Client: The target is a methyltransferase domain-containing protein from Gammaproteobacteria, possibly just one domain of it, and the binder is a nanobody.

Target: MSSFSIAWLDLREGSDFAARDKTLVTQALNWLGQATDRVSPDRIIVDLGAGTGSTLRALSKLGANNIVWRLVDLDEKLLDEALRRHGKNCLIEDYQADLTIIEELPLTGAHIVSASALFDLASSTFIDALVARLDARKTAVYAALNYDGTTTWSPAHPLDEKVLTAFNQDQHRDKGFGPALGPDCTGYLQKALENNGYAVTIQPSPWQLAAKDHAMLTELINGIAAAVSEGYGLTAQALEDWKNFRIANVAEGNCTVGHWDLLALPR

Starting nanobody: EVQLVESGGGLVQAGESLRLSCAASGSSSKIYLWGWYRQPPGKQREGVAAIGRQGGTEYAESVKGRFAISKANAKNTVYLQMNSLRPEDTAVYYCKVNTYTGEYWGQGTQVTVSS

Predicted structure:
Amino acid sequence: MSSFSIAWLDLREGSDFAARDKTLVTQALNWLGQATDRVSPDRIIVDLGAGTGSTLRALSKLGANNIVWRLVDLDEKLLDEALRRHGKNCLIEDYQADLTIIEELPLTGAHIVSASALFDLASSTFIDALVARLDARKTAVYAALNYDGTTTWSPAHPLDEKVLTAFNQDQHRDKGFGPALGPDCTGYLQKALENNGYAVTIQPSPWQLAAKDHAMLTELINGIAAAVSEGYGLTAQALEDWKNFRIANVAEGNCTVGHWDLLALPR
Amino acid sequence: EVQLVESGGGLVQAGESLRLSCAASGSSSKIYLWGWYRQPPGKQREGVAAIGRQGGTEYAESVKGRFAISKANAKNTVYLQMNSLRPEDTAVYYCKVNTYTGEYWGQGTQVTVSS
Repeated sequence: MSSFSIAWLDLREGSDFAARDKTLVTQALNWLGQATDRVSPDRIIVDLGAGTGSTLRALSKLGANNIVWRLVDLDEKLLDEALRRHGKNCLIEDYQADLTIIEELPLTGAHIVSASALFDLASSTFIDALVARLDARKTAVYAALNYDGTTTWSPAHPLDEKVLTAFNQDQHRDKGFGPALGPDCTGYLQKALENNGYAVTIQPSPWQLAAKDHAMLTELINGIAAAVSEGYGLTAQALEDWKNFRIANVAEGNCTVGHWDLLALPR
Repeated sequence: EVQLVESGGGLVQAGESLRLSCAASGSSSKIYLWGWYRQPPGKQREGVAAIGRQGGTEYAESVKGRFAISKANAKNTVYLQMNSLRPEDTAVYYCKVNTYTGEYWGQGTQVTVSS
């Protein structure tokens, strides 16, 4: 199920924050301030797949205050860590829940439903069911860091395109939500929300990884290599050569991984 | 299913203090959030203070520095310490809790601050 380690989540958080589009966060927080009473606890954000609270941290850095955070995750250990880190300074309701059981999500009264790095793991069925539960007159949606299917390296390697194609095919595997939309998730989510009456804005949010990100680059390279190791027309030797080339170049190279951020506001 | 009983209201003079209590009973549902709200005469109910499971708090701007929310988990009780009371703090004060099964409200307790 969810097997993300706290170490990996912490490793990626700086790059996630740097990539996250700040104008959409500003718009979401401005809308929230206009749509709610001024006094806590009336400002409710439900964060789906909250992990250790990285979305809470990102929005707080960008000015979010007077928020009741409903942190939802299947993994109780991640929620316990979020509560340990933030429960003395923030209002947190920690909901251990299976996200695929939509009727059990604590969406009632929510002003914003947020998710970071979630929807590329989701099926069209999950998105349809989630959007059907939302009140488009009252609840905004903020979905950040949704993989867009692009990964660009410098220096280039002859296998980069073949590895990317294989990786993108792998991103459609069932990751616990049914067959995943992977790189197609933002377009599907946008259409579903617009059909439900939302005004949707989308902005790029790429990771831009360089030498200072060597630990994250190493984990990314290893993860891609593992994901495409079988069934995608790459020999073990070719993949090992690609992997060794990428590792050898983390000190002076760079990698851009494309993502989209999406904000859906009630009309 | 959760029952809330407020106490501690009354008539005081400006500058004095009161301590409100709210005891929760009934359901075994986990309480995520305790809140105090108030309804001044002729006005809408407004939030005053809230406290979470691990002690995180929020306050309305008008009461920051004067009011303090706290809880005693073993007693399922939340408190509101109200210091330096002003006539504009006059209101019916309500306790609220959020649980897995929903939100629950107390009956209210009157606080009147004379000048």

Where do they meet?

Consultant: On a patch of target strands and loops beside a helix, where hydrophobic V68 and L91 lie near acidic E93 and D94. Numbering runs sequentially along each chain, without an antibody scheme. Every structure and binding effect here is a computed prediction, not a measurement. Each design is compared with the best so far, the reference.

Client: What does G52→I/R53→H do in the nanobody's CDR2? G52 grazes target L91, and R53 forms a salt bridge with target D94.

Consultant: Computed binding goes down sharply, and the design has no reliable pose. A branched side chain may not fit where glycine sits, and histidine is a poor substitute for arginine's charge and reach, but the two effects cannot be separated.

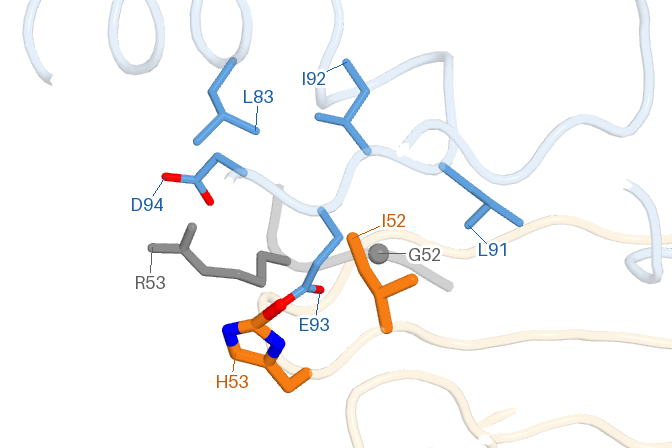
G52→I/R53→H near target L83, L91 and D94, with old side chains gray, new ones orange and target residues blue. In every panel, a dashed line is a polar contact in that particular model; some don't hold up in repeat predictions, and the text doesn't count them.

Client: And N98→Y/T99→Q in CDR3? N98 hydrogen-bonds to target E93, while T99 brushes target Y95.

Consultant: It underperforms badly in silico, with no dependable placement. Both side chains grow, so crowding is plausible, though either could be responsible.

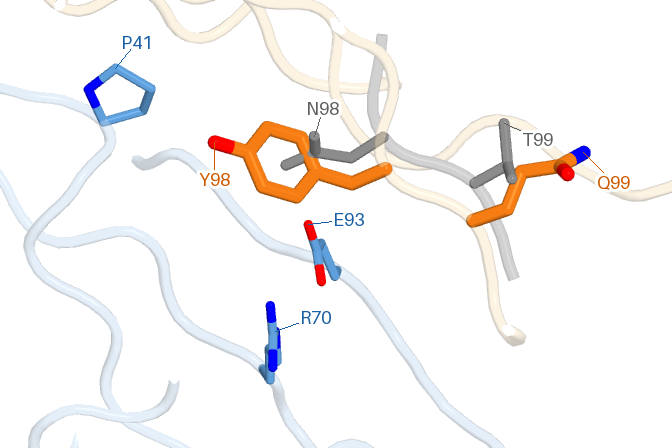
N98→Y/T99→Q with target P41, R70 and E93.

Client: What about G52→L alone, at that light contact with target L91?

Consultant: Computed binding falls steeply, and no convincing pose emerges. Changing this glycine is enough to do the damage, suggesting that the position lacks room or needs glycine's backbone flexibility.

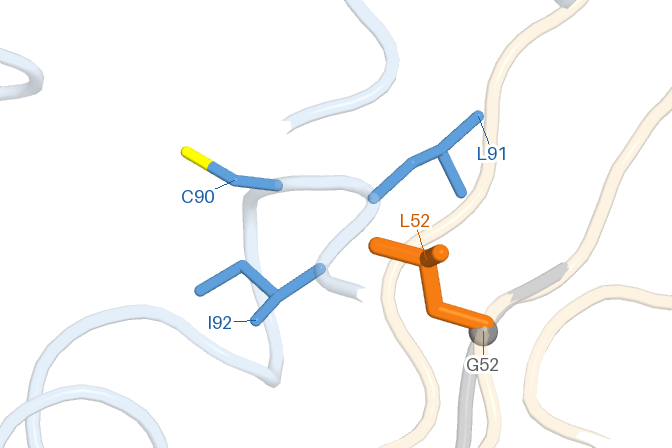
G52→L laid onto the reference pose, beside target C90, L91 and I92.

Client: How does Y32→L/R53→S fare? Y32 in CDR1 lies against target E93, D94 and Y95, and R53 pairs with D94.

Consultant: It is about level in silico, so the reference stays. L32 still meets E93 and Y95, while S53 only skims target L83. The salt bridge seems dispensable in this combination, although one swap could be offsetting the other.

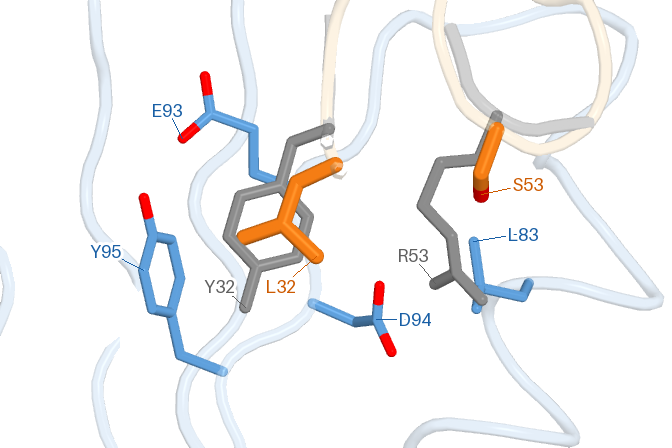
Y32→L/R53→S with target L83, E93, D94 and Y95.

Client: Take I51→S in CDR2. The isoleucine makes only glancing contact with target L91.

Consultant: Computed binding goes down, and the pose becomes uncertain. So faint a contact hardly explains that. This position usually faces a nanobody's core, so serine may weaken the loop's support.

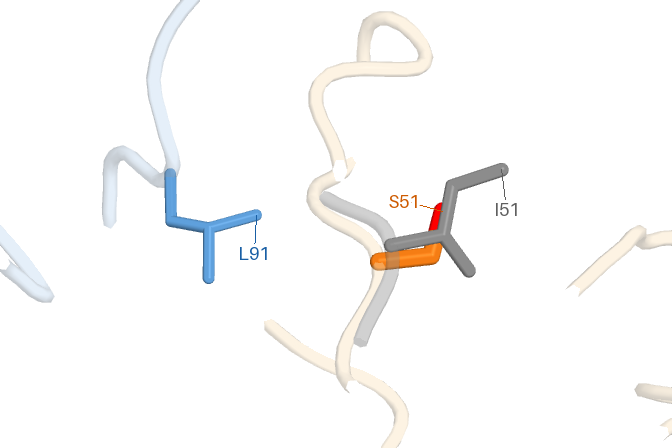
I51→S near target L91.

Client: What happens with E58→F/T99→S? E58 in CDR2 rests on target L91, and T99 lightly meets target Y95.

Consultant: The pair underperforms in silico and yields no trustworthy pose. An aromatic ring might seem suited to a leucine neighbor, but it cannot serve the polar groups nearby. The serine could also contribute.

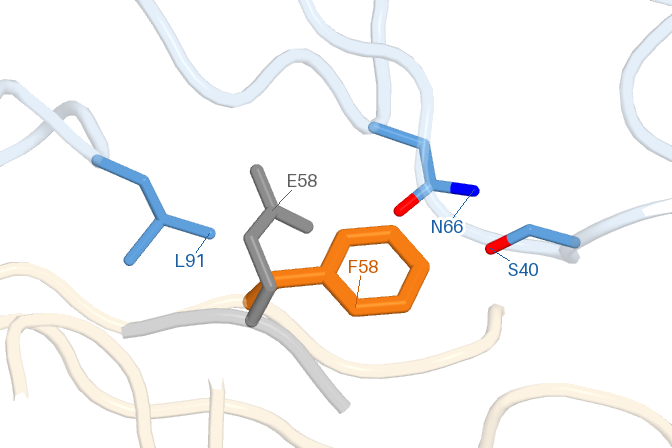
E58→F with target S40, N66 and L91.

Client: And A50→M/G56→I, both in CDR2? A50 nestles against target P41 and L91, and G56 shares a backbone hydrogen bond with target G87.

Consultant: There is a large drop in computed binding, with no settled pose. Both small residues sit close to the target, so extra bulk at either could push the surfaces apart.

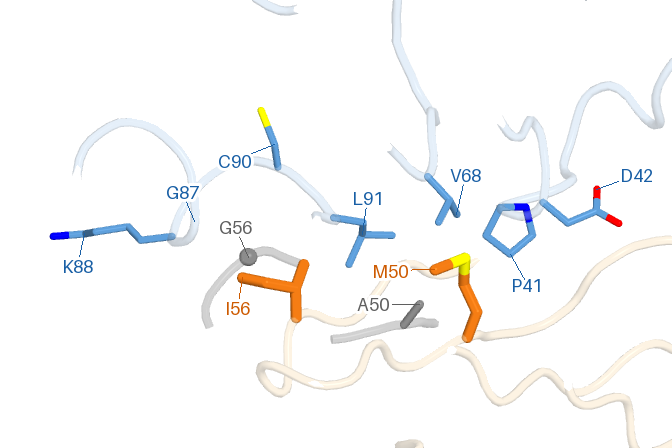
A50→M/G56→I among target P41, V68, G87 and L91.

Client: What about Y32→W, where tyrosine covers target E93, D94 and Y95?

Consultant: It outperforms in silico and becomes the reference. W32 packs against E93 but shows fewer partners than tyrosine, so the contacts don't explain the gain. Its broader ring may cover the strand more effectively.

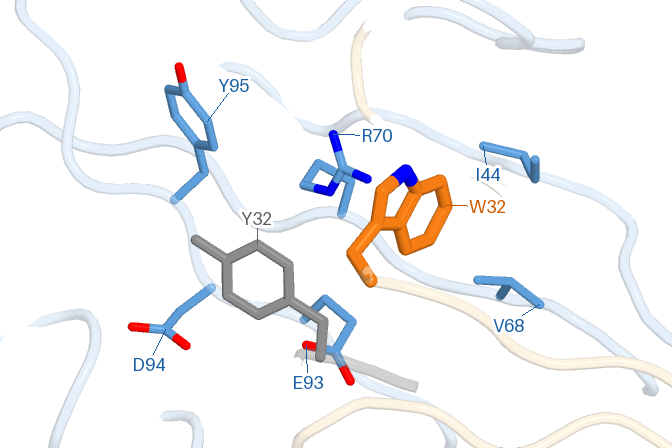
Y32→W with target V68, E93, D94 and Y95.

Client: With W32 in place, what does R53→Q do? In this reference, the arginine has no consistent target partner.

Consultant: Computed binding goes down. Glutamine finds no lasting partner either, so no lost contact accounts for it. Perhaps a positive charge helps near the acidic stretch even without a fixed pairing.

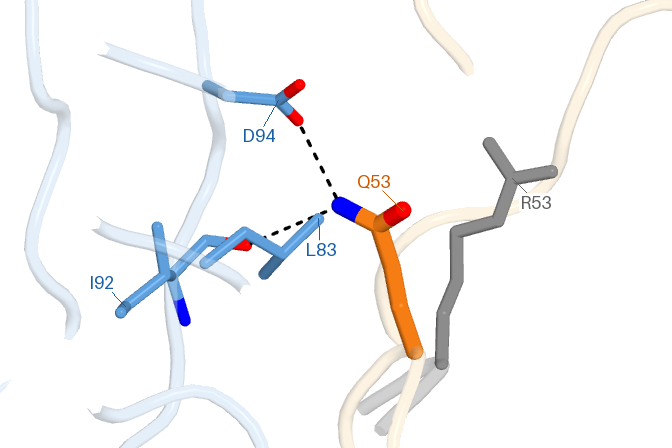
R53→Q near target L83, I92 and D94, with the old binder laid onto the new pose.

Client: How about L33→A in CDR1? The leucine sits against target V68 and L91.

Consultant: It underperforms by a wide margin in silico, without a credible pose. Alanine is probably too short to reach those two hydrophobic side chains, leaving a gap.

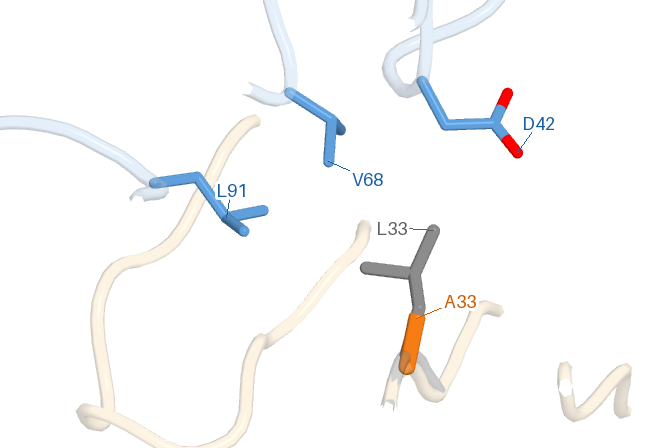
L33→A laid onto the reference pose, with target D42, V68 and L91.

Client: And L33→K, at the same contact with target V68 and L91?

Consultant: Computed binding again plunges, and the placement is unreliable. Lysine has the length but brings a charge into a greasy patch. Together, the two swaps suggest that this position needs both bulk and hydrophobicity.

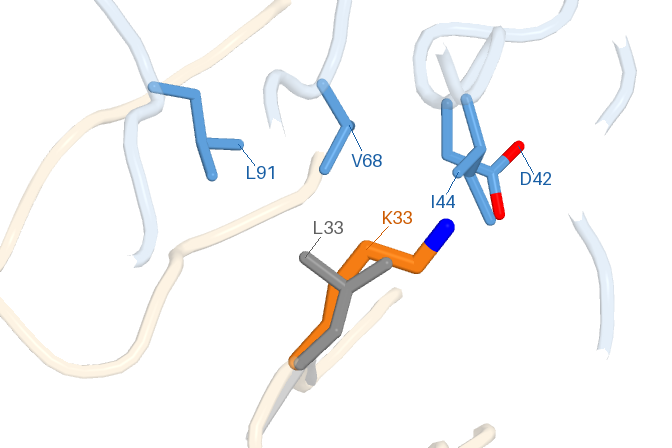
L33→K laid onto the reference pose, with target D42, I44, V68 and L91.

Client: What does G56→W do? Here the glycine just brushes target G87, C90 and L91.

Consultant: The design heavily underperforms in silico, and no clear pose is found. Tryptophan is probably too large for such a close approach to the target loop, which would also fit the design containing I56.

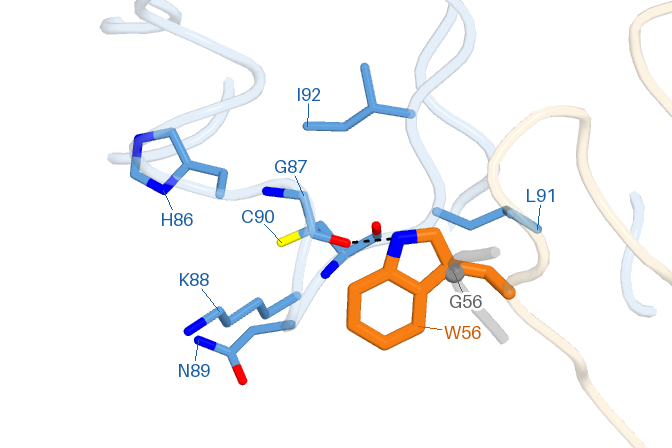
G56→W beside the target stretch from H86 to I92.

Client: What about E58→Q? The glutamate now lies against target N66 and L91.

Consultant: Computed binding goes up substantially, making this the reference. Q58 keeps both contacts and adds a hydrogen bond to the backbone of target I67, while the nanobody's framework Y37 regains its packing on target P41. Glutamine is nearly glutamate's shape, but it is uncharged and can donate a hydrogen bond, which likely suits this spot.

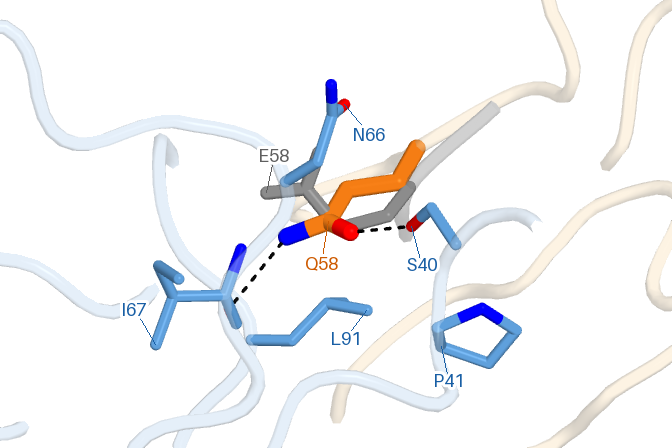
E58→Q with target P41, N66, I67 and L91.

Client: On that W32 and Q58 background, how does R53→Y fare? The arginine is again paired with target D94.

Consultant: It underperforms in silico. The salt bridge disappears, and Y53 makes only faint contact with target L83. As with glutamine, losing the charge may matter, although the neutral result with Y32→L/R53→S suggests that this depends on context.

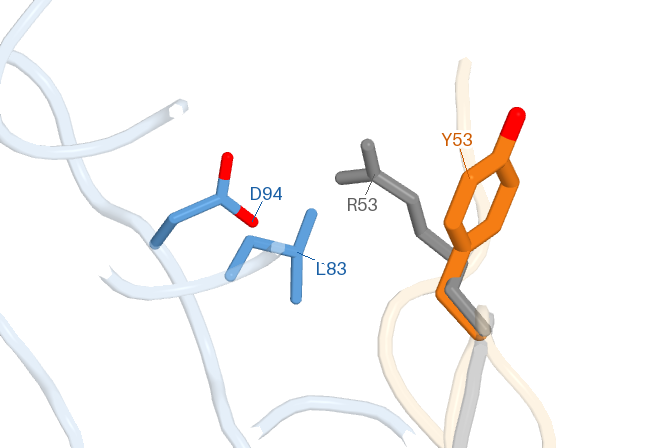
R53→Y with target L83 and D94.

Client: And G56→A/N98→T? G56 has its backbone hydrogen bond to target G87, and N98 hydrogen-bonds to target E93.

Consultant: Computed binding goes up, and both swaps enter the reference. A56 keeps the backbone bond and adds packing against target K88, N89 and C90. T98 loses the hydrogen bond and only grazes E93. A methyl group may fill a space too small for isoleucine or tryptophan, but neither swap appears alone, so the credit belongs to the pair.

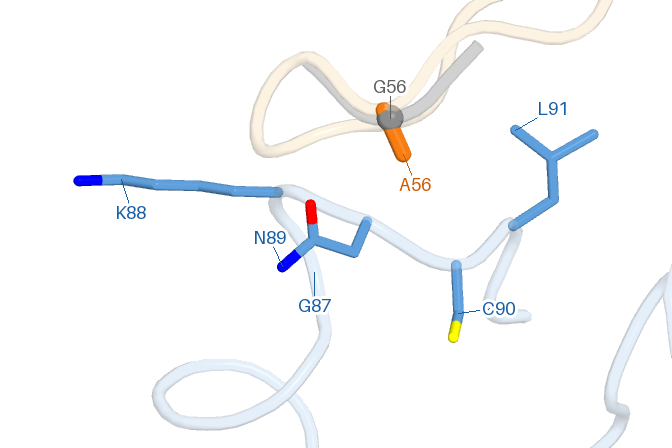
G56→A with target G87, K88, N89, C90 and L91.

Client: What about K30→R/W32→L in CDR1? K30 forms a salt bridge with target D94. W32 now spans target E93, D94 and Y95 and hydrogen-bonds to the D94 backbone.

Consultant: Computed binding is essentially unchanged, so the reference stands. R30 has no stable partner, and L32 retains packing on E93 and Y95 without the hydrogen bond. Elsewhere, the nanobody's Q58 picks up target S40 and its T98 settles against E93, which may offset the losses.

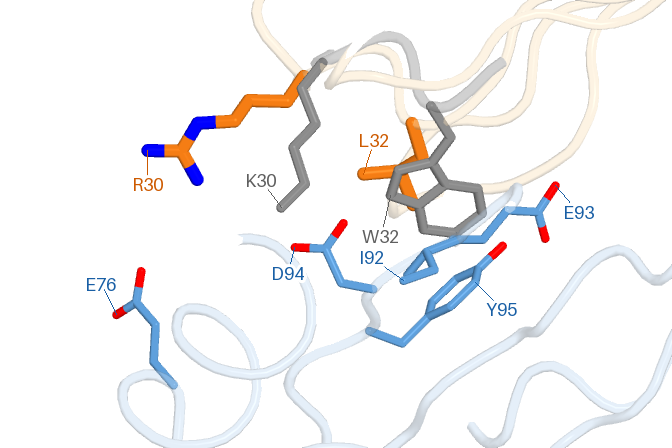
K30→R/W32→L with target E76, E93, D94 and Y95.

Client: Which design is best overall?

Consultant: The one carrying Y32→W/G56→A/E58→Q/N98→T. It far outperforms the start in silico, and its interface is predicted with confidence.

Final nanobody: EVQLVESGGGLVQAGESLRLSCAASGSSSKIWLWGWYRQPPGKQREGVAAIGRQGATQYAESVKGRFAISKANAKNTVYLQMNSLRPEDTAVYYCKVTTYTGEYWGQGTQVTVSS

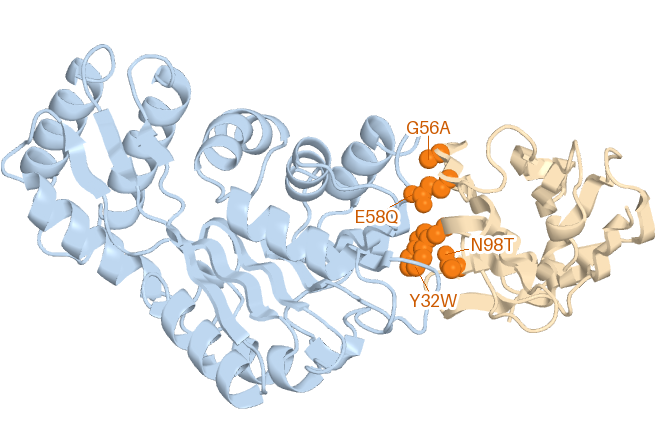
The final complex, with the target pale blue, the nanobody pale orange and side chains that differ from the start as orange spheres.

Client: So what does this target want from a binder?

Consultant: The predictions favor a hydrophobic center, with nanobody L33 against target V68 and L91, and neutral Q58 beside it, bonding to the backbone of target I67. Along the target's E93 to Y95 strand, they favor tryptophan at 32, though leucine is tolerated in paired swaps. K30 and R53 supply positive charge to target D94, but neither salt bridge appears indispensable.

At the target's G87 loop, they favor a small residue at 56 that preserves the backbone hydrogen bond, with alanine doing best alongside T98. Nanobody Y37 on target P41 and D42, Q54 on target L83 and G87, and Y100 on target Y95 complete the modelled interface, though their preferences are untested.

The predictions argue against large side chains at nanobody positions 52 and 56, alanine or lysine at 33, serine at 51, and glutamine or tyrosine at 53. Added bulk at 50, 58, 98 and 99 is also suspect, but that evidence comes only from paired swaps.